Varying a minibinder against a NusG-like protein

The target is a NusG-like N-terminal domain-containing protein.

Target sequence: MKWFAIKTKAKNEFKARDFFSSFDVESYVPFFKTKRVWSDRVKKINSPAMPGYAFFKLNKLDYNLINLNPYTKSVVKDTNGMPAVITENEISVLKNYLNGVGTNDKFFNCDVGEKVKIISGPMIYKNGVVEKINNKTVTITLKSLNIKVVINKGDLIAA

Starting binder: DEEDERLEDRLLLLFMAGISASRKELDEIYRALRETERQVKNPEKREEAKLQAELLIEALKQAQQ

Modelled complex:
Amino acid sequence: MKWFAIKTKAKNEFKARDFFSSFDVESYVPFFKTKRVWSDRVKKINSPAMPGYAFFKLNKLDYNLINLNPYTKSVVKDTNGMPAVITENEISVLKNYLNGVGTNDKFFNCDVGEKVKIISGPMIYKNGVVEKINNKTVTITLKSLNIKVVINKGDLIAA
Amino acid sequence: DEEDERLEDRLLLLFMAGISASRKELDEIYRALRETERQVKNPEKREEAKLQAELLIEALKQAQQ
Repeated sequence: MKWFAIKTKAKNEFKARDFFSSFDVESYVPFFKTKRVWSDRVKKINSPAMPGYAFFKLNKLDYNLINLNPYTKSVVKDTNGMPAVITENEISVLKNYLNGVGTNDKFFNCDVGEKVKIISGPMIYKNGVVEKINNKTVTITLKSLNIKVVINKGDLIAA
Repeated sequence: DEEDERLEDRLLLLFMAGISASRKELDEIYRALRETERQVKNPEKREEAKLQAELLIEALKQAQQ
């Protein structure tokens, strides 16, 4: 069994995975778990960590099956033009890292007053300024909307 | 736009090379990841590529532990 990758149609990564799963093909979409504060509630969502990619596992590449997936845009190819082969270890490393990001202040390292960008959820790519840093969350001001939001540290990068 | 897609695929392939790379090769992999994301022309896709490169570099560093 070997892992392969497709580039999916935009914003259809999980659907591409679900299609493969419906044919008993083991598949994986890298994601991180996020919490959203919507006015007065918290919502848990899964956001693709590598937008536009899905991994799947076959004994050998089957273009008929891959192209049957309505969310396939193309097969990821190596520098020789051959379908890139991904090892189980490579998938495991990515899964382990993403589990760590889900718990974490390890990725975010930004001070009050610095600019940040939201990297997941419905406010994805919005810019903000850090107002307050808590243990696992950060309060930021979104300049375009003139509002304050509480975001998990794992959902922010330096702008 | 088609060039930007190749650059995004290259980020993935550099990650895979980094998983099996020696410590000496990893510095080259990190540099190549950053260089590749900087070449993305579409501004929205470039920001996504920057995030992807940062995630991939951090994942490779954790694998060294």

All structures and effects on binding described here are computed predictions, not laboratory measurements.

What does M16L/E48D/L51M do? The binder's M16 rests against target E90, while its E48 and L51 have no steady partners. The trio is predicted to improve binding and is carried forward. The binder shifts, and L16 reaches target I86 as well as E90. That added hydrophobic contact may help, though no mutation is tested separately.

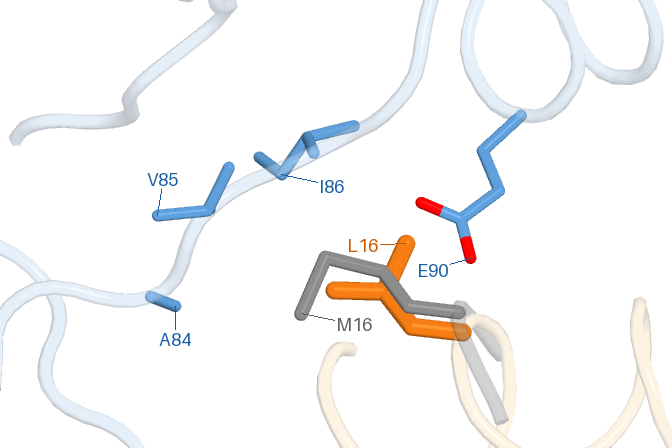
M16L near target I86 and E90, with the old side chain gray, the new one orange and target residues blue. Only one of the repeated predictions is pictured each time, with dashes for its possible hydrogen bonds; the discussion ignores those that don't recur across predictions.

How does L12M/L16N/L56I compare? L12 lies against target M50, Y53 and F55, L16 meets target I86 and E90, and L56 grazes target M50 and L94. This variant is expected to be a much weaker binder. It has no reliable placement. Polar asparagine may suit the target's I86 poorly, but the other mutations could also matter.

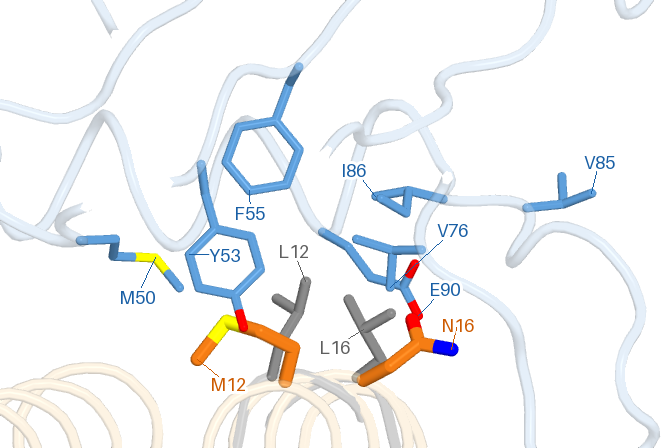
L12M/L16N overlaid on the earlier pose, near target M50, Y53, F55 and I86.

What about D9A alone? D9 forms a salt bridge with target K7, and both hydrogen-bonds and packs with target Y53. The mutation is predicted to impair binding severely. No convincing complex emerges, probably because alanine lacks the carboxylate that pairs with lysine and accepts hydrogen bonds.

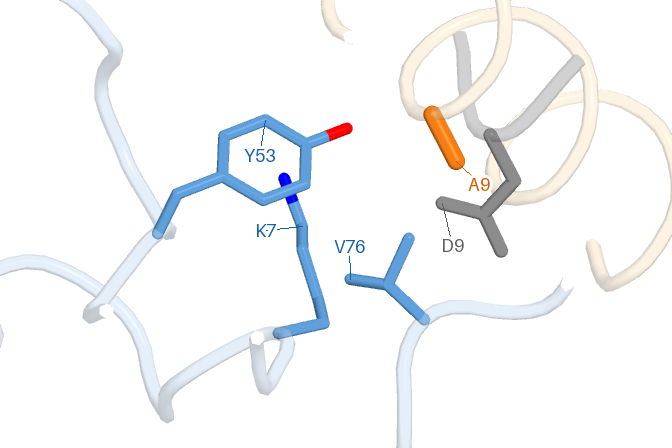
D9A beside target K7, Y53 and V76.

What happens with D9F/Q62M/A63R? Besides D9, this round replaces Q62, which touches target Y97, and A63, which touches target V93. A much weaker binder is expected. Its position is uncertain, and losing the aspartate could be explanation enough, given D9A.

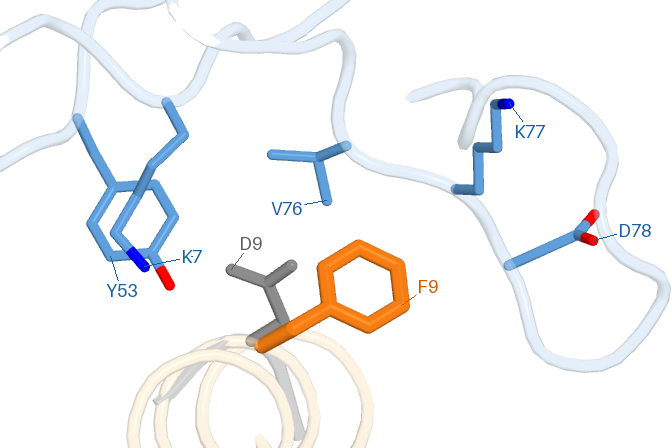
D9F overlaid on the earlier pose, near target K7, Y53 and V76.

How does A59E fare, replacing a small side chain that sits against target Y97? It is predicted to impair binding. E59 gains a hydrogen bond to that tyrosine, but the binder shifts toward target V76, T79 and A84, and its L16 and I19 lose target E90. Glutamate may be too large for the original fit.

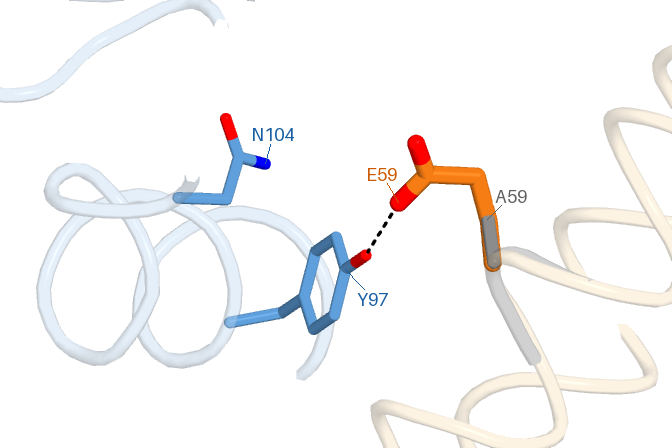
A59E near target Y97 and N104, with the old binder overlaid on the new pose.

What comes of I19W/Q52E? I19 leans on target E90 and V93, and Q52 on target M50. The pair is predicted to impair binding sharply. Without a dependable structure, the effect of tryptophan's bulk cannot be told from that of glutamate's charge.

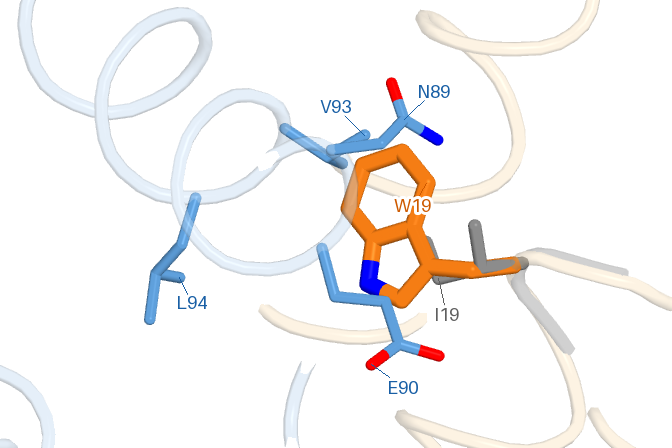
I19W overlaid on the earlier pose, near target E90 and V93.

And E8D/L13Y/I19F? E8 has a salt bridge to target K7 and a backbone hydrogen bond with target Y53, L13 touches target D78, and I19 meets target E90 and V93. The result is expected to be a far weaker binder. It cannot be placed reliably, leaving open whether the shorter acid or either new ring is responsible.

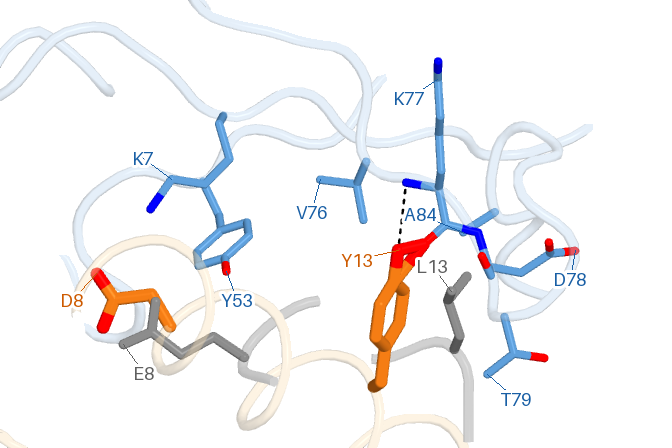
E8D/L13Y near target K7, Y53 and D78.

What does L55V change, where leucine contacts the target's F32 and Y97 rings? It is predicted to improve binding greatly, giving a new best design so far. V55 keeps both partners, and the binder's M51 now reaches target F32, A49 and P51. The shorter side chain probably lets this part of helix 3 settle more snugly.

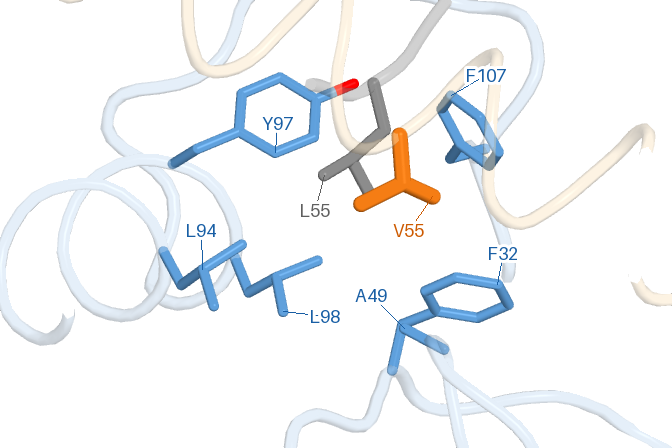
L55V among target F32, A49, Y97 and F107.

Where does D9Y/I19N/E44W lead? D9 bonds with target K7 and Y53, I19 rests on target E90 and V93, and E44 only brushes target K11. A far weaker binder is expected, and no trustworthy arrangement appears. Removing D9 is again a likely cause, though the other mutations may contribute.

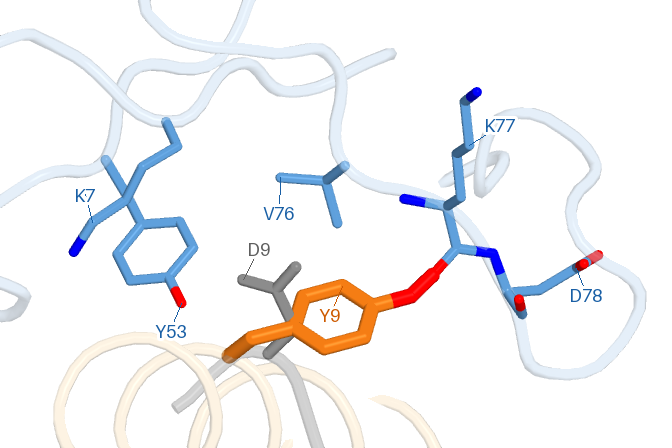
D9Y beside target K7, Y53 and V76.

What does I19F do by itself, next to target E90 and V93? Binding is predicted to stay about the same, so isoleucine stays. F19 keeps both contacts, and binder E54 picks up target F107. The ring seems tolerated, which points to E8D or L13Y in the earlier triple, although that design lacked V55.

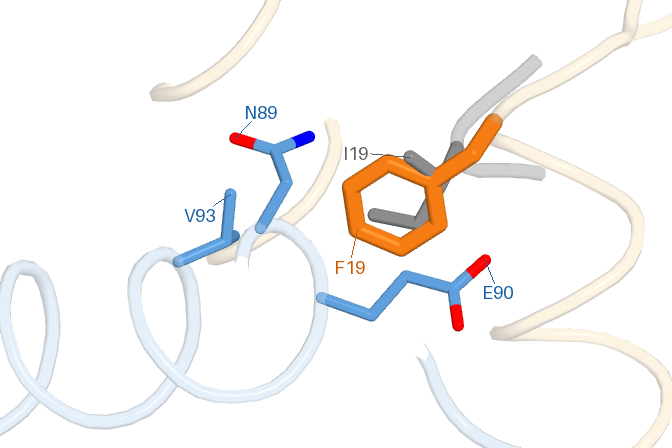
I19F beside target N89, E90 and V93.

How about E5I/L13F/Q62R? E5 forms a salt bridge with target K73, L13 touches target D78, and Q62 lies on target Y97. Together they are predicted to impair binding heavily. I5 hardly reaches the lysine, F13 moves to target V76 and A84, and R62 adds a hydrogen bond to the target's N96 backbone. The lost charge pair may outweigh those gains.

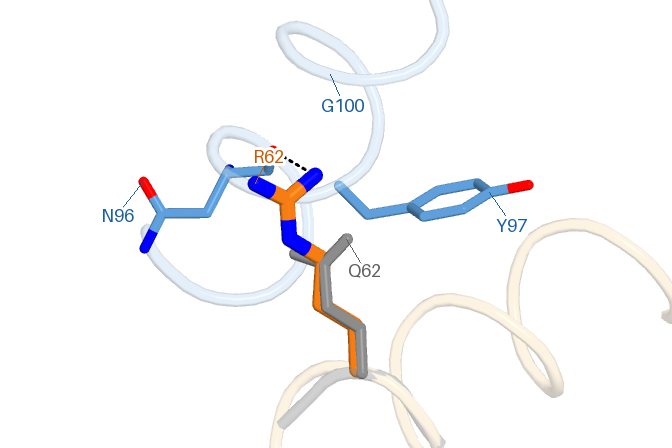
Q62R near target N96 and Y97, with the old binder overlaid on the new pose.

What follows from E8Y/F15Q? E8 engages target K7 and Y53, while F15 sits against target V93 and L94. This is expected to be a much weaker binder. The pose shifts, Y8 only skims the old partners, and Q15 holds no steady contact. Losing the ring from a hydrophobic patch is one plausible cause.

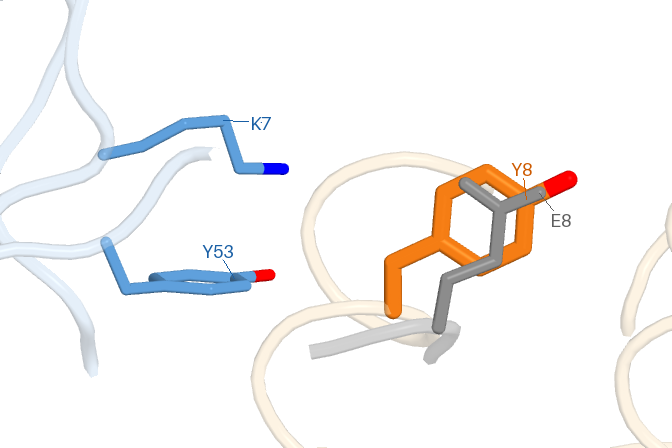
E8Y near target K7 and Y53, with the old binder overlaid on the new pose.

What of E8L/I19V, which replaces the same acid beside target K7 and shortens the side chain on target E90 and V93? The pair is predicted to improve binding and joins the best design so far. L8 loses the salt bridge but keeps the backbone hydrogen bond with target Y53, and V19 retains both partners. Binder E5 now forms a salt bridge and a backbone hydrogen bond with target K7, apparently taking over from E8. Neither mutation can be credited alone.

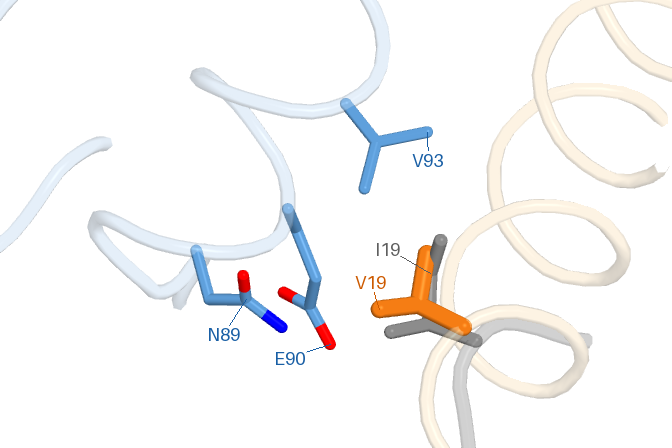
I19V beside target N89, E90 and V93.

Does Q52N matter, given that glutamine touches target M50, P51 and Y53? Predicted binding is essentially unchanged, and Q52 stays. The shorter N52 reaches only target M50, and binder K45 comes near the like-charged target K73. Neither change seems to cost much.

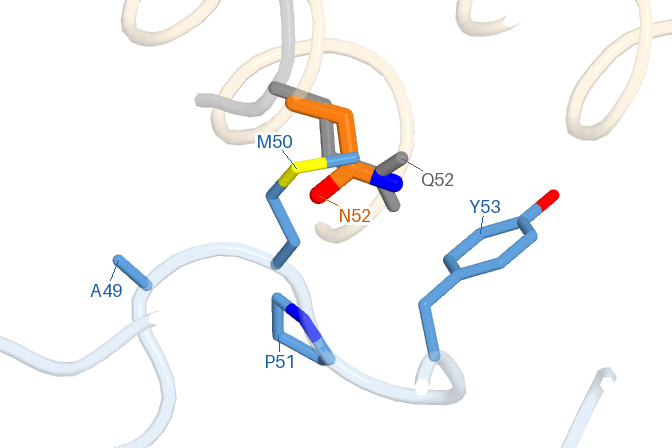
Q52N near target M50, P51 and Y53.

How does L16Y play out against target I86 and E90, the leucine's partners? It is predicted to impair binding greatly. Y16 keeps both, but binder E54 and V55 lose target F107. The larger, more polar ring may disturb the fit farther away, though its own contacts do not explain so large a drop.

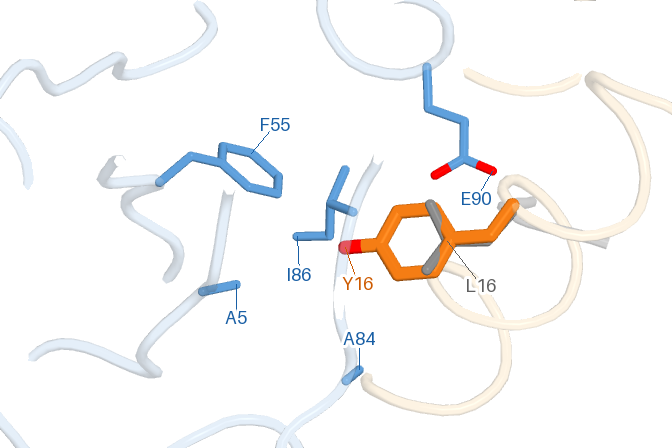
L16Y among target F55, A84, I86 and E90.

What happens when F15R replaces the ring on target V93 and L94? The variant is expected to be a far weaker binder. The pose shifts, and R15 leaves that patch, merely grazing target M50 and Y53. As with glutamine, a polar side chain seems a poor substitute on this nonpolar surface.

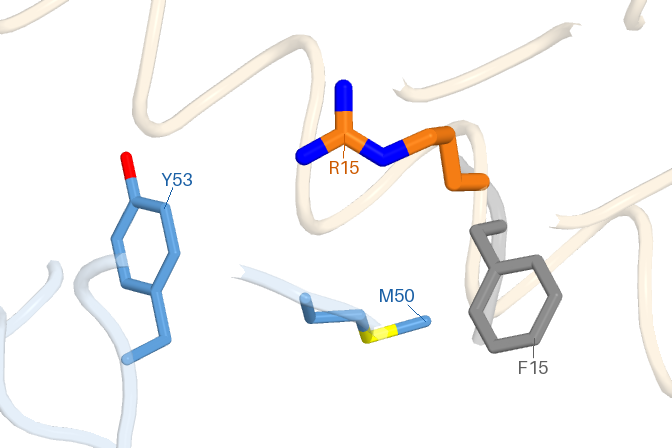
F15R near target M50 and Y53, with the old binder overlaid on the new pose.

What does A59I do at the alanine's contact with target Y97? A weaker binder is expected. I59 adds target L98, but binder F15, D48 and M51 lose target V93, P51 and A49, respectively. Extra bulk here appears to loosen packing elsewhere, even when it is hydrophobic.

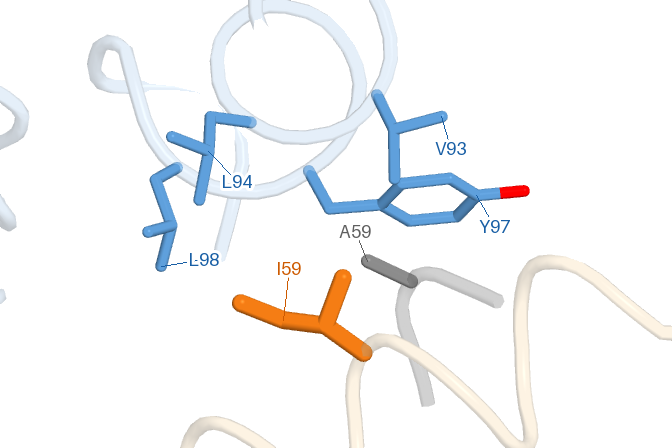
A59I near target V93, L94, Y97 and L98.

And Q52W/A59M, with Q52 on target M50, P51 and Y53 and A59 on target Y97? This round is predicted to impair binding severely. The binder shifts, W52 loses target P51, and M59 adds target L94, while binder E5, D48 and M51 give up some packing. Crowding at either position could be responsible.

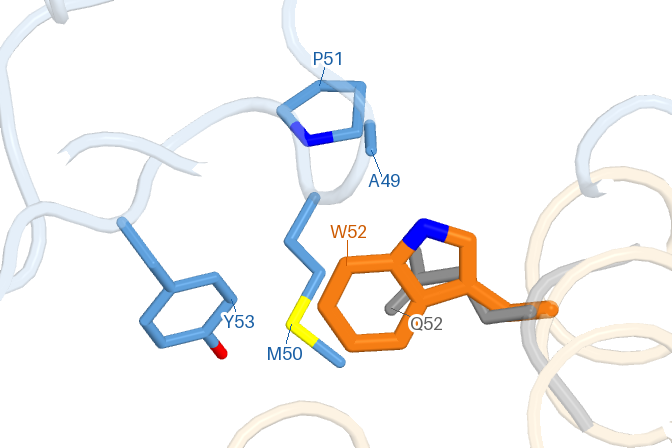
Q52W near target M50, P51 and Y53, with the old binder overlaid on the new pose.

The best design overall carries E8L/M16L/I19V/E48D/L51M/L55V and is expected to be a much stronger binder than the starting one.

Its sequence: DEEDERLLDRLLLLFLAGVSASRKELDEIYRALRETERQVKNPEKREDAKMQAEVLIEALKQAQQ

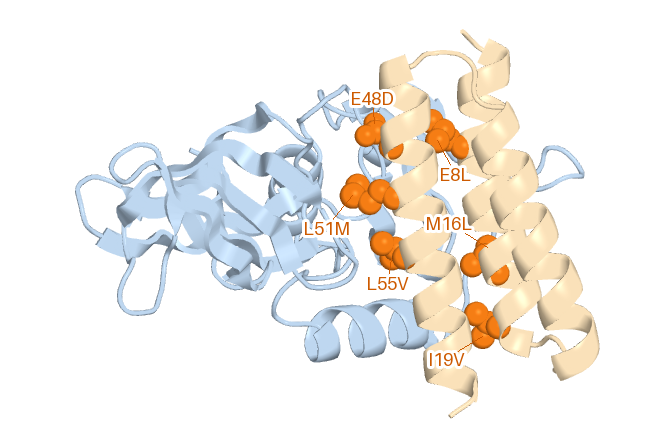
The final complex, with the target pale blue, the binder pale orange and side chains that differ from the start as orange spheres.

On the binder's helix 1, the predictions favor acids followed by a hydrophobic stripe. D9 engages target K7 and Y53, and E5 pairs with target K7 and K73, while position 8 can do without a charge. L12 covers target Y53 and F55, F15 covers target V93 and L94, and L16 meets target I86 and E90. Position 19 accommodates valine, isoleucine or phenylalanine.

On helix 3, they favor compact side chains: V55 against target F32, Y97 and F107, and A59 against target Y97, with M51 nearby on target F32, A49 and P51. They argue against replacing D9, putting a polar residue at 15 or tyrosine at 16, and enlarging 59, even when the larger side chain makes a new contact.